How can a binder cover greasy side chains without stranding the polar groups beside them? This site on a PilZ domain-containing protein from Rhizobiaceae poses that problem, mixing methionine and valine with histidines and charged residues on a surface made largely of strands.

Target sequence: MSMVMHLAEAKPGKLTTSYKHYYIERPCRILVVGQHLKTKTKYQCLLRHISIGGAMVDFNAHILLPAHFFLQIDGFQEEIGCSQVHRHNSELGVRFNMQLAPEFLSRLIRMNFTSGLI

Starting binder, a nanobody: QVQLVESGGGLVQAGDSLRLSCAASGRTSSLLDLAWFRQAPGKEREFVAAINSVFESIYYADSVRGRFTISKDNAKNTVNLRMNSLKSEDTAIYYCAASPRFLRRRYYRAEAYDYWGQGTQVTVSS

Backbone model:
Amino acid sequence: MSMVMHLAEAKPGKLTTSYKHYYIERPCRILVVGQHLKTKTKYQCLLRHISIGGAMVDFNAHILLPAHFFLQIDGFQEEIGCSQVHRHNSELGVRFNMQLAPEFLSRLIRMNFTSGLI
Amino acid sequence: QVQLVESGGGLVQAGDSLRLSCAASGRTSSLLDLAWFRQAPGKEREFVAAINSVFESIYYADSVRGRFTISKDNAKNTVNLRMNSLKSEDTAIYYCAASPRFLRRRYYRAEAYDYWGQGTQVTVSS
Repeated sequence: MSMVMHLAEAKPGKLTTSYKHYYIERPCRILVVGQHLKTKTKYQCLLRHISIGGAMVDFNAHILLPAHFFLQIDGFQEEIGCSQVHRHNSELGVRFNMQLAPEFLSRLIRMNFTSGLI
Repeated sequence: QVQLVESGGGLVQAGDSLRLSCAASGRTSSLLDLAWFRQAPGKEREFVAAINSVFESIYYADSVRGRFTISKDNAKNTVNLRMNSLKSEDTAIYYCAASPRFLRRRYYRAEAYDYWGQGTQVTVSS
């Protein structure tokens, strides 16, 4: 039994069908809109994983966030509408209210991979 | 602080279908990776399927790919496993498992999951 489980653990790709997500390490900001849309509170965070429909970010475990806010990734002007779907310590999981444009996601991935670039 | 309860197991004939459900209660908003494992008599628990709540990534063991479908019902806080074309090899106790942490490549490892249900028996007669 242990040898079989050991071998299975050594071959993770053979046991999977997954939706595409990417490991990215990039600064970002969470934008919380105040009452009457008059103020935006900005919090620093670190993007860790992203897909066309959601993201995981590292964020201060001691700050409470509302159910909805915007995410802005460094280098991009887009303010991405988000719904909070997961929170555990410093891990914050969000789903995007609208799927990202595929070309936006492609640009983000290319800017964070150096294969054949610089 | 999370409880998981499986249901839907039973005795069926080979070729039949079953739908298992796992109801989550407690601090369910902390749950990120959810999975089904199974354990046949005399064997260790083996991975069946997993789903990630943020990315909606879905993983299957090769032995069930194409026959089983995992899904999540957010309104009911349930994770479901639809099992089609059942075989005698599918006979096992099926366990629901959940993790508040992003397991990434460790989704198939039972040791990575913090919360477990009591299990539901599935028996497939030939």

All structures and outcomes here come from computed predictions, and no affinity has been measured. Numbering runs sequentially along each chain, with no antibody scheme. Mutated residues belong to the binder, and their contact partners to the target. Each mutant is built from and compared with the reference, the best design so far.

## Mutant 1: CDR3

What happens to predicted affinity when Tyr107Ser, Tyr108Phe and Glu111Gly are introduced? Tyr108 rests against target Pro12, while the other two have no lasting contact.

Result: Predicted affinity falls sharply, and no reliable pose emerges. Serine and glycine may loosen the loop, but no mutation can be blamed individually.

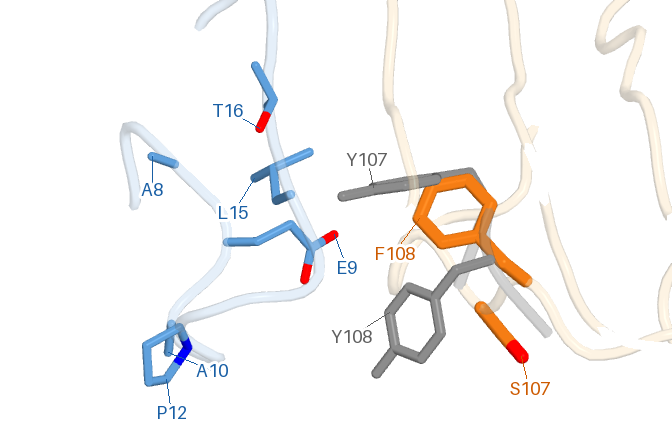
Tyr108Phe and Tyr107Ser near target Pro12, Leu15 and Thr16, with old side chains gray, new ones orange and target residues blue. Dashes in these pictures mark polar contacts in a single prediction; the text counts only contacts that most of the models share.

## Mutant 2: CDR2 and CDR3

In which direction do Ile58Leu, Phe102Tyr and Arg104Ala push predicted binding? Ile58 grazes target Thr17, Phe102 lies against His21 and His49, and Arg104 also leans on His49.

Result: Downward, with the binder's placement uncertain. Adding a hydroxyl and removing a long side chain may disturb the packing around target His49.

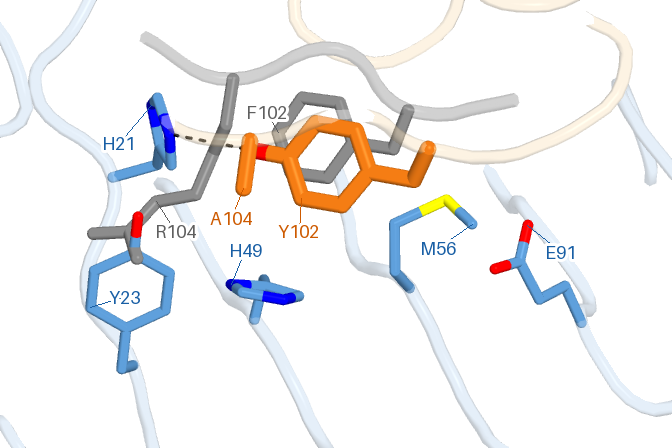
Phe102Tyr and Arg104Ala beside target His21, Tyr23 and His49.

## Mutant 3: CDR1 and CDR3

Ser29Asn with Phe102Ile: keep or toss? Ser29 brushes target Val85, His86 and Arg87, and Phe102 contacts His21 and His49.

Result: Toss; predicted binding worsens greatly. No trustworthy pose is found. Branched isoleucine may fit the histidines less well than a flat ring, although Asn29 could contribute.

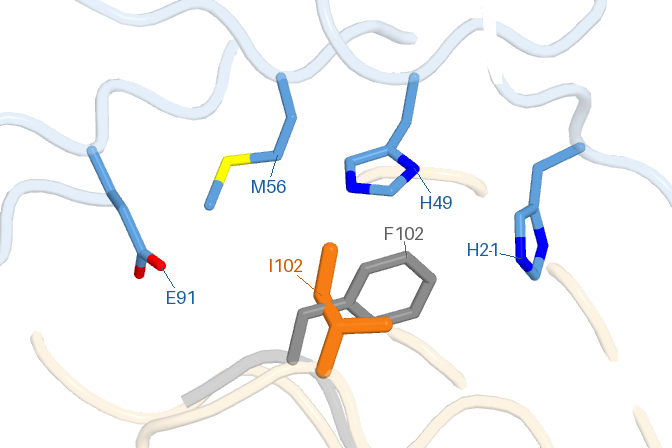
Phe102Ile among target His21, His49 and Met56.

## Mutant 4: CDR2 and CDR3

Do Tyr59Phe, Pro100Leu and Phe102His make the modelled association less stable? Tyr59 touches target Thr16, and Phe102 touches His21 and His49. Pro100 sits against His88 and hydrogen-bonds to His86 through its backbone.

Result: Yes, the modelled association becomes much less stable. A hydroxyl, a backbone constraint and a nonpolar ring change together, and without a dependable pose the cause stays open.

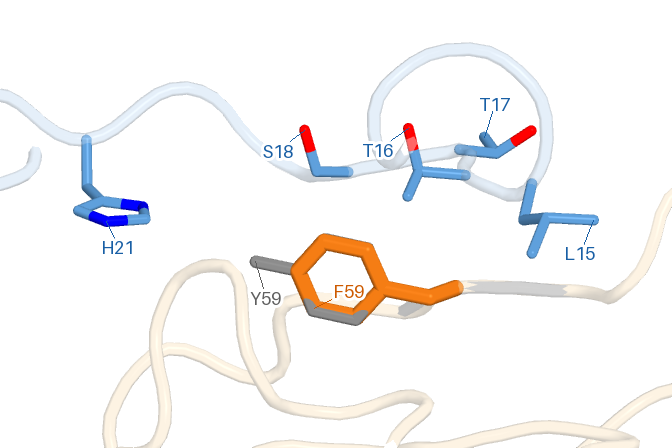
Tyr59Phe, laid onto the reference pose, near target Thr16 and His21.

## Mutant 5: CDR2

Do Glu56Asp and Ser57Lys make this a better binder? Glu56 lies along target Arg95 and forms a salt bridge with it, while Ser57 skims His21.

Result: No, a far worse one by prediction, with no settled pose. Aspartate keeps the charge but may be too short for the bridge, and lysine brings positive charge near that arginine.

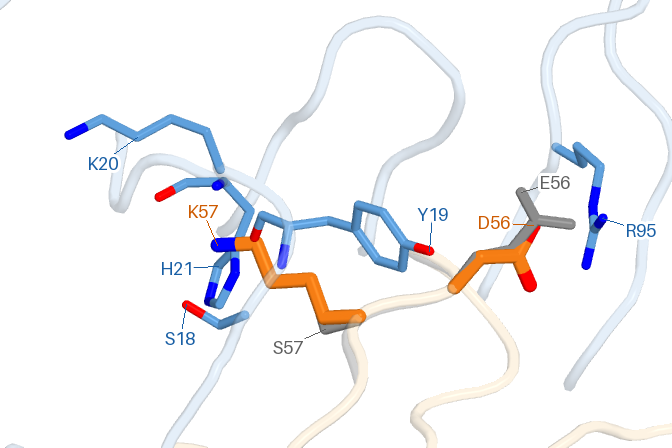
Glu56Asp and Ser57Lys, laid onto the reference pose, near target Tyr19, His21 and Arg95.

## Mutant 6: CDR1 and CDR3

What happens to computed affinity with Ser29Asp, Asp33Glu and Arg106Gly? Only Ser29 reaches the target, lightly, at Val85, His86 and Arg87.

Result: Computed affinity drops steeply, and the binder cannot be placed reliably. The original contacts do not explain this; altered loop shape is one possibility.

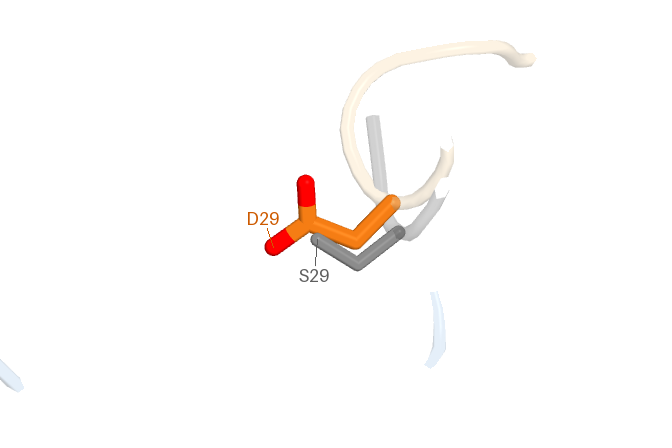
Ser29Asp, with no target residue close enough to draw.

## Mutant 7: CDR3

In which direction do Phe102Tyr and Arg104Lys push modelled binding? Both original residues press on target His49, and Phe102 also meets His21.

Result: Far downward, leaving the pose unresolved. Retaining an aromatic ring and a positive charge is apparently not enough. Tyr102 is shared with mutant 2, but neither mutant isolates it.

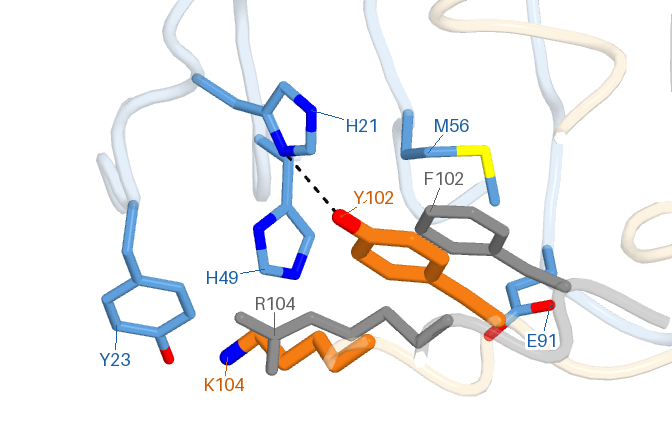
Phe102Tyr and Arg104Lys beside target His21, Tyr23 and His49.

## Mutant 8: Position 102

Phe102Met: keep or toss? It alone replaces the ring lying against target His21 and His49.

Result: Toss; predicted binding worsens, and no convincing pose appears. This loss belongs to one mutation, which suggests that hydrophobicity alone does not satisfy this spot.

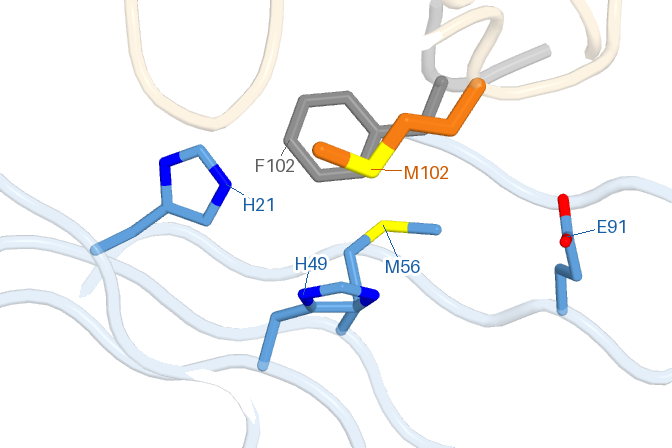
Phe102Met among target His21, His49 and Met56.

## Mutant 9: CDR2 and CDR3

Do Ser57Asp and Pro100Asp make the association less stable? Ser57 grazes target His21, and Pro100 has its backbone bond to His86 and its contact with His88.

Result: No, predicted stability is about the same, and the reference stays. Asp57 meets target Leu15 and Ser18, hydrogen-bonding to the latter. Asp100 keeps His88 but loses the His86 bond. The backbone bond to target Arg95 passes from binder Ser53 to Val54. Binder Tyr60 gains a backbone bond with target Lys14, but binder Arg65 comes near that like charge. Gains and losses may cancel.

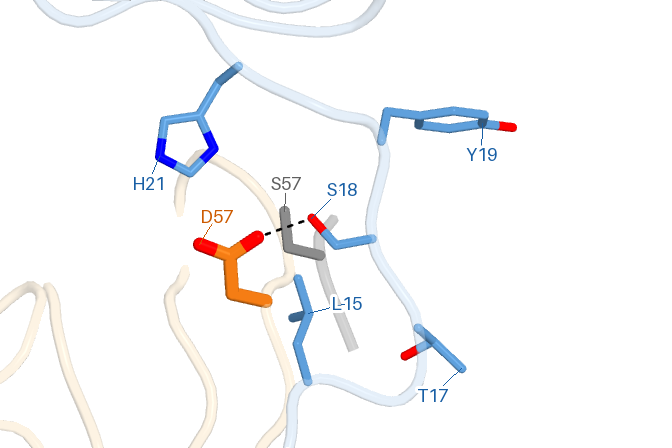
Ser57Asp near target Leu15, Ser18 and His21.

## Mutant 10: CDR3

Do Pro100Leu and Tyr108Phe make this a better binder? Pro100 engages target His86 and His88, and Tyr108 touches Pro12.

Result: No, it is predicted to be about the same, and neither is kept. Leu100 retains His88 without the His86 bond, and Phe108 loses steady contact. The lost contacts seem dispensable, which shifts suspicion in mutants 1 and 4 toward their other mutations.

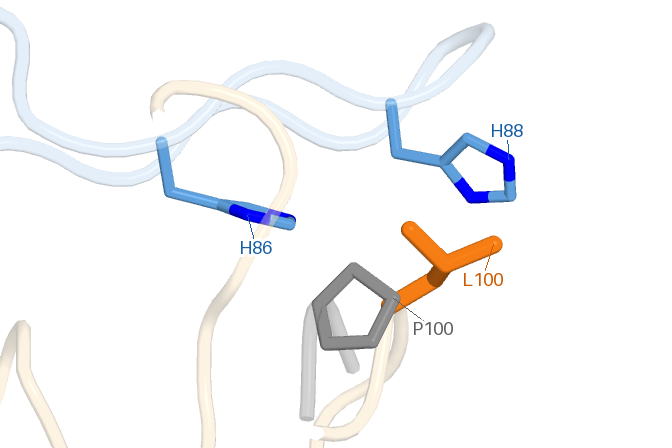
Pro100Leu beside target His86 and His88.

## Mutant 11: CDR1 and CDR3

What happens to predicted affinity when Ser29Arg and Tyr107Ile are introduced? Ser29 brushes target Val85, His86 and Arg87, while Tyr107 has no regular partner.

Result: Predicted affinity rises, and this becomes the reference. Arg29 extends its light touch to target Gln84, and Ile107 makes no lasting contact. Such small changes do not explain the gain.

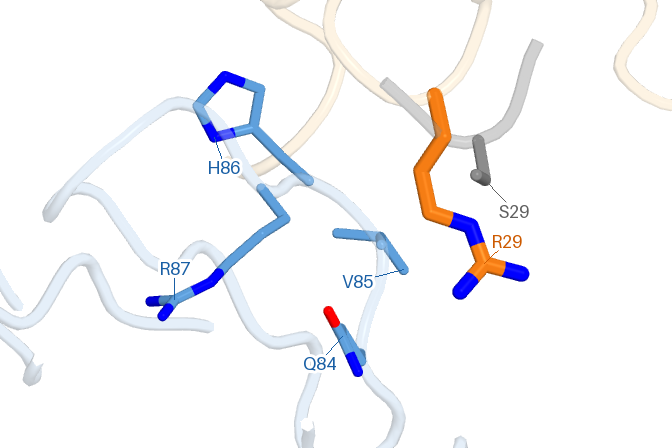
Ser29Arg beside target Gln84, Val85, His86 and Arg87.

## Mutant 12: CDR2 and CDR3

In which direction do Phe55Ile, Ile58Leu and Phe102Glu push computed binding? Phe55 nestles among target His21, His49, Ile50, Ser51, Gly54, Ala55 and Met56. Ile58 skims Leu15, Thr16 and Ser18, and Phe102 contacts His21 and His49.

Result: Upward, and all three are carried forward. Ile55 keeps most of that packing and adds a backbone bond to target Ser51, while Leu58 remains peripheral. Glu102 touches target His49 and Met56, hydrogen-bonds to His49, and bonds through its backbone to Glu91. Binder Ser57 and Tyr59 settle against target His21, and binder Val54 against His86.

A carboxylate can accept a hydrogen bond from histidine, as phenylalanine and methionine cannot do well. That plausibly helps, though the three mutations share the credit.

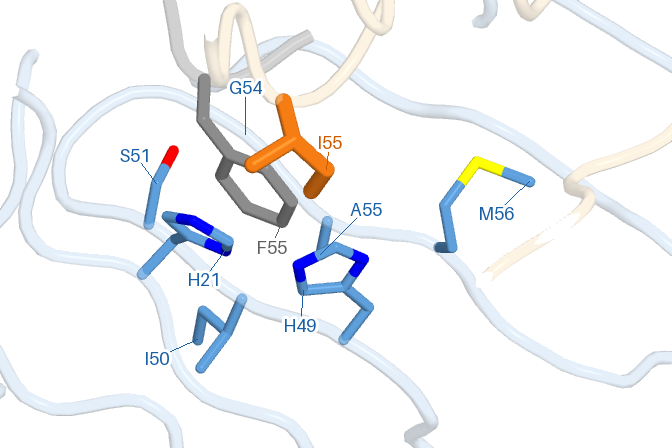
Phe55Ile among target His21, His49, Ile50, Ser51 and Met56.

## Mutant 13: CDR2 and CDR3

Glu56Val with Glu102Arg: keep or toss? In this reference Glu56 only grazes target Tyr19 and Arg95, while Glu102 bonds to His49 and Glu91 and touches Met56.

Result: Toss; modelled binding worsens greatly, with no credible pose. Arginine cannot replace glutamate as an acceptor for target His49, a likely cost, although Val56 may also matter.

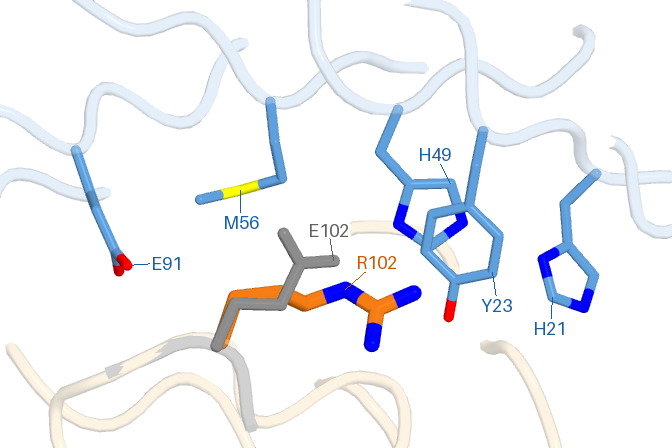
Glu102Arg, laid onto the reference pose, near target His49, Met56 and Glu91.

## Mutant 14: CDR2 and CDR3

Do Ser53Arg and Ala112Glu make the association less stable? Ser53 makes a backbone hydrogen bond to target Arg95, and Ala112 has no steady partner.

Result: No, the predicted association becomes more stable, and both join the reference. Arg53 hydrogen-bonds to the backbone of target Val85, and binder Arg29 to that of Gln84. Glu112 makes no regular contact. Binder Val54 leaves target His86, and binder Arg104 leaves Tyr23 and the Arg48 backbone. Long hydrogen-bond donors reaching the target's strand backbone may outweigh those losses.

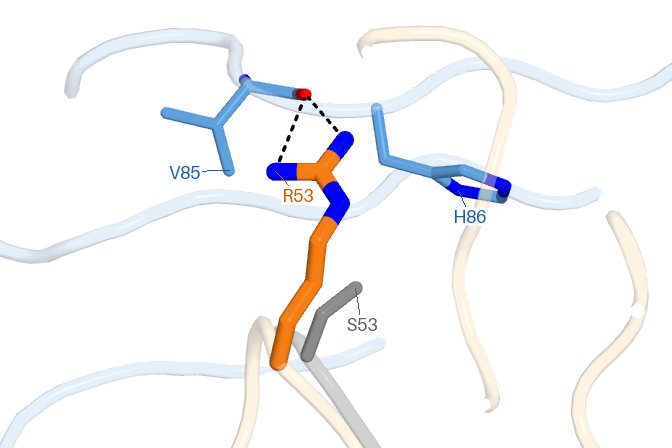
Ser53Arg beside target Val85 and His86.

## Mutant 15: Position 33

Does Asp33Ile make this a better binder? Asp33, in CDR1, has no persistent contact with the target.

Result: Yes, by prediction it does, and it enters the reference. Ile33 has no steady contact either, but the pose shifts: binder Arg104 regains target Tyr23, and binder Glu102 leaves Met56. The benefit is probably indirect, perhaps from nonpolar packing that supports the loops.

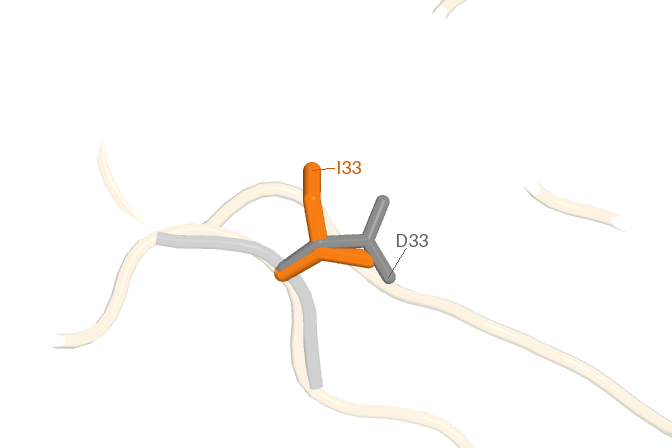
Asp33Ile, with the old binder laid onto the new pose and no target residue close enough to draw.

## Mutant 16: CDR2 and CDR3

What happens to expected affinity with Val54Asp, Arg101Tyr and Glu102Lys? Val54 sits on target Met56, Val85 and Gly93, with a backbone bond to Arg95. Arg101 grazes His88 and Glu91, and Glu102 bonds to His49 and Glu91.

Result: Expected affinity falls heavily, and the pose becomes uncertain. Aspartate would put charge on a greasy patch, and lysine removes the acceptor for target His49. Either could be costly.

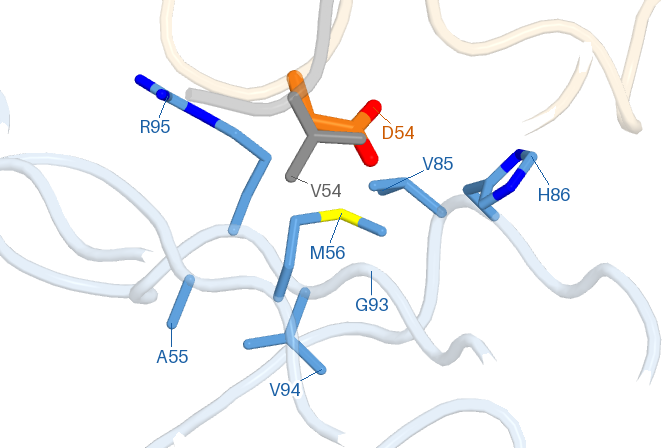
Val54Asp, laid onto the reference pose, near target Met56, Val85, Gly93 and Arg95.

## Mutant 17: CDR1 and CDR2

In which direction do Arg29Tyr, Leu32Asn and Ser57Gly push predicted binding? Arg29 lightly touches target Gln84, Val85 and His86, Leu32 covers Met56 and His86, and Ser57 rests on His21.

Result: Steeply downward. The pose shifts, and Tyr29 loses target Gln84. Asn32 only skims Met56, His86 and Glu91, and Gly57 only skims His21. Thinner packing, particularly over the methionine, is a likely cause.

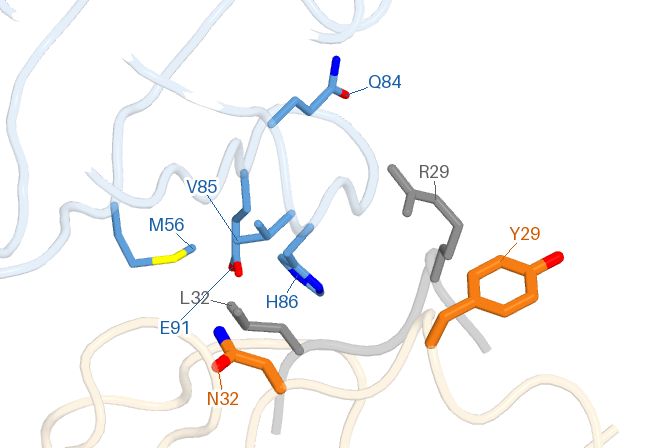
Leu32Asn and Arg29Tyr near target Met56, Gln84, Val85 and His86.

## Mutant 18: CDR2

Glu56Leu with Leu58Thr: keep or toss? Glu56 now lies against target Tyr19 and Arg95, forming a salt bridge with the arginine, and Leu58 touches Ser18.

Result: Toss; computed binding worsens greatly, and no reliable pose remains. Leucine cannot pair with arginine's charge, a plausible penalty, though Thr58 is not tested separately.

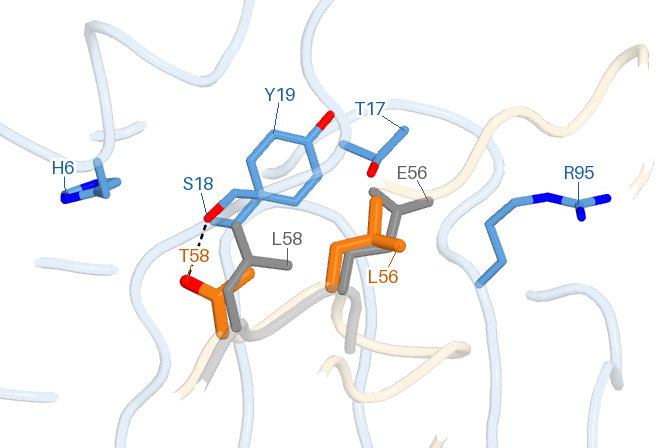
Glu56Leu and Leu58Thr near target Ser18, Tyr19 and Arg95.

## What does this target want?

The best design is mutant 15, which has a confidently modelled interface and is predicted to bind far better than the start. It carries Ser29Arg, Asp33Ile, Ser53Arg, Phe55Ile, Ile58Leu, Phe102Glu, Tyr107Ile and Ala112Glu.

Final sequence: QVQLVESGGGLVQAGDSLRLSCAASGRTRSLLILAWFRQAPGKEREFVAAINRVIESLYYADSVRGRFTISKDNAKNTVNLRMNSLKSEDTAIYYCAASPRELRRRIYRAEEYDYWGQGTQVTVSS

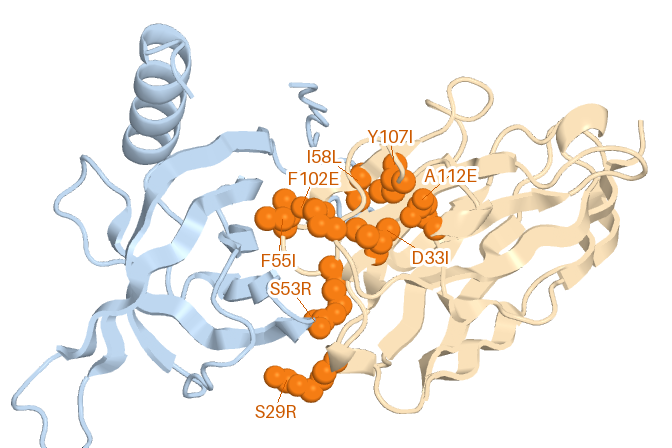
The final complex, target pale blue and binder pale orange, with side chains that differ from the start as orange spheres.

The predictions favor a nonpolar center, with binder Leu32, Val54 and Ile55 covering target Met56 and its neighbors. Around it they favor matched polar partners: binder Glu102 for target His49, Glu56 for Arg95, and Arg53 for the Val85 backbone. Binder Ser57 and Tyr59 rest against target His21. Isoleucine is favored over aspartate at binder position 33 despite making no steady contact, and position 100 appears tolerant.

The predictions disfavor polar replacements at binder positions 32 and 54, a shorter or uncharged residue at 56, and methionine or positive charge at 102. Most of these preferences come from combined mutations, so they are inferences; only Phe102Met and Asp33Ile are tested alone.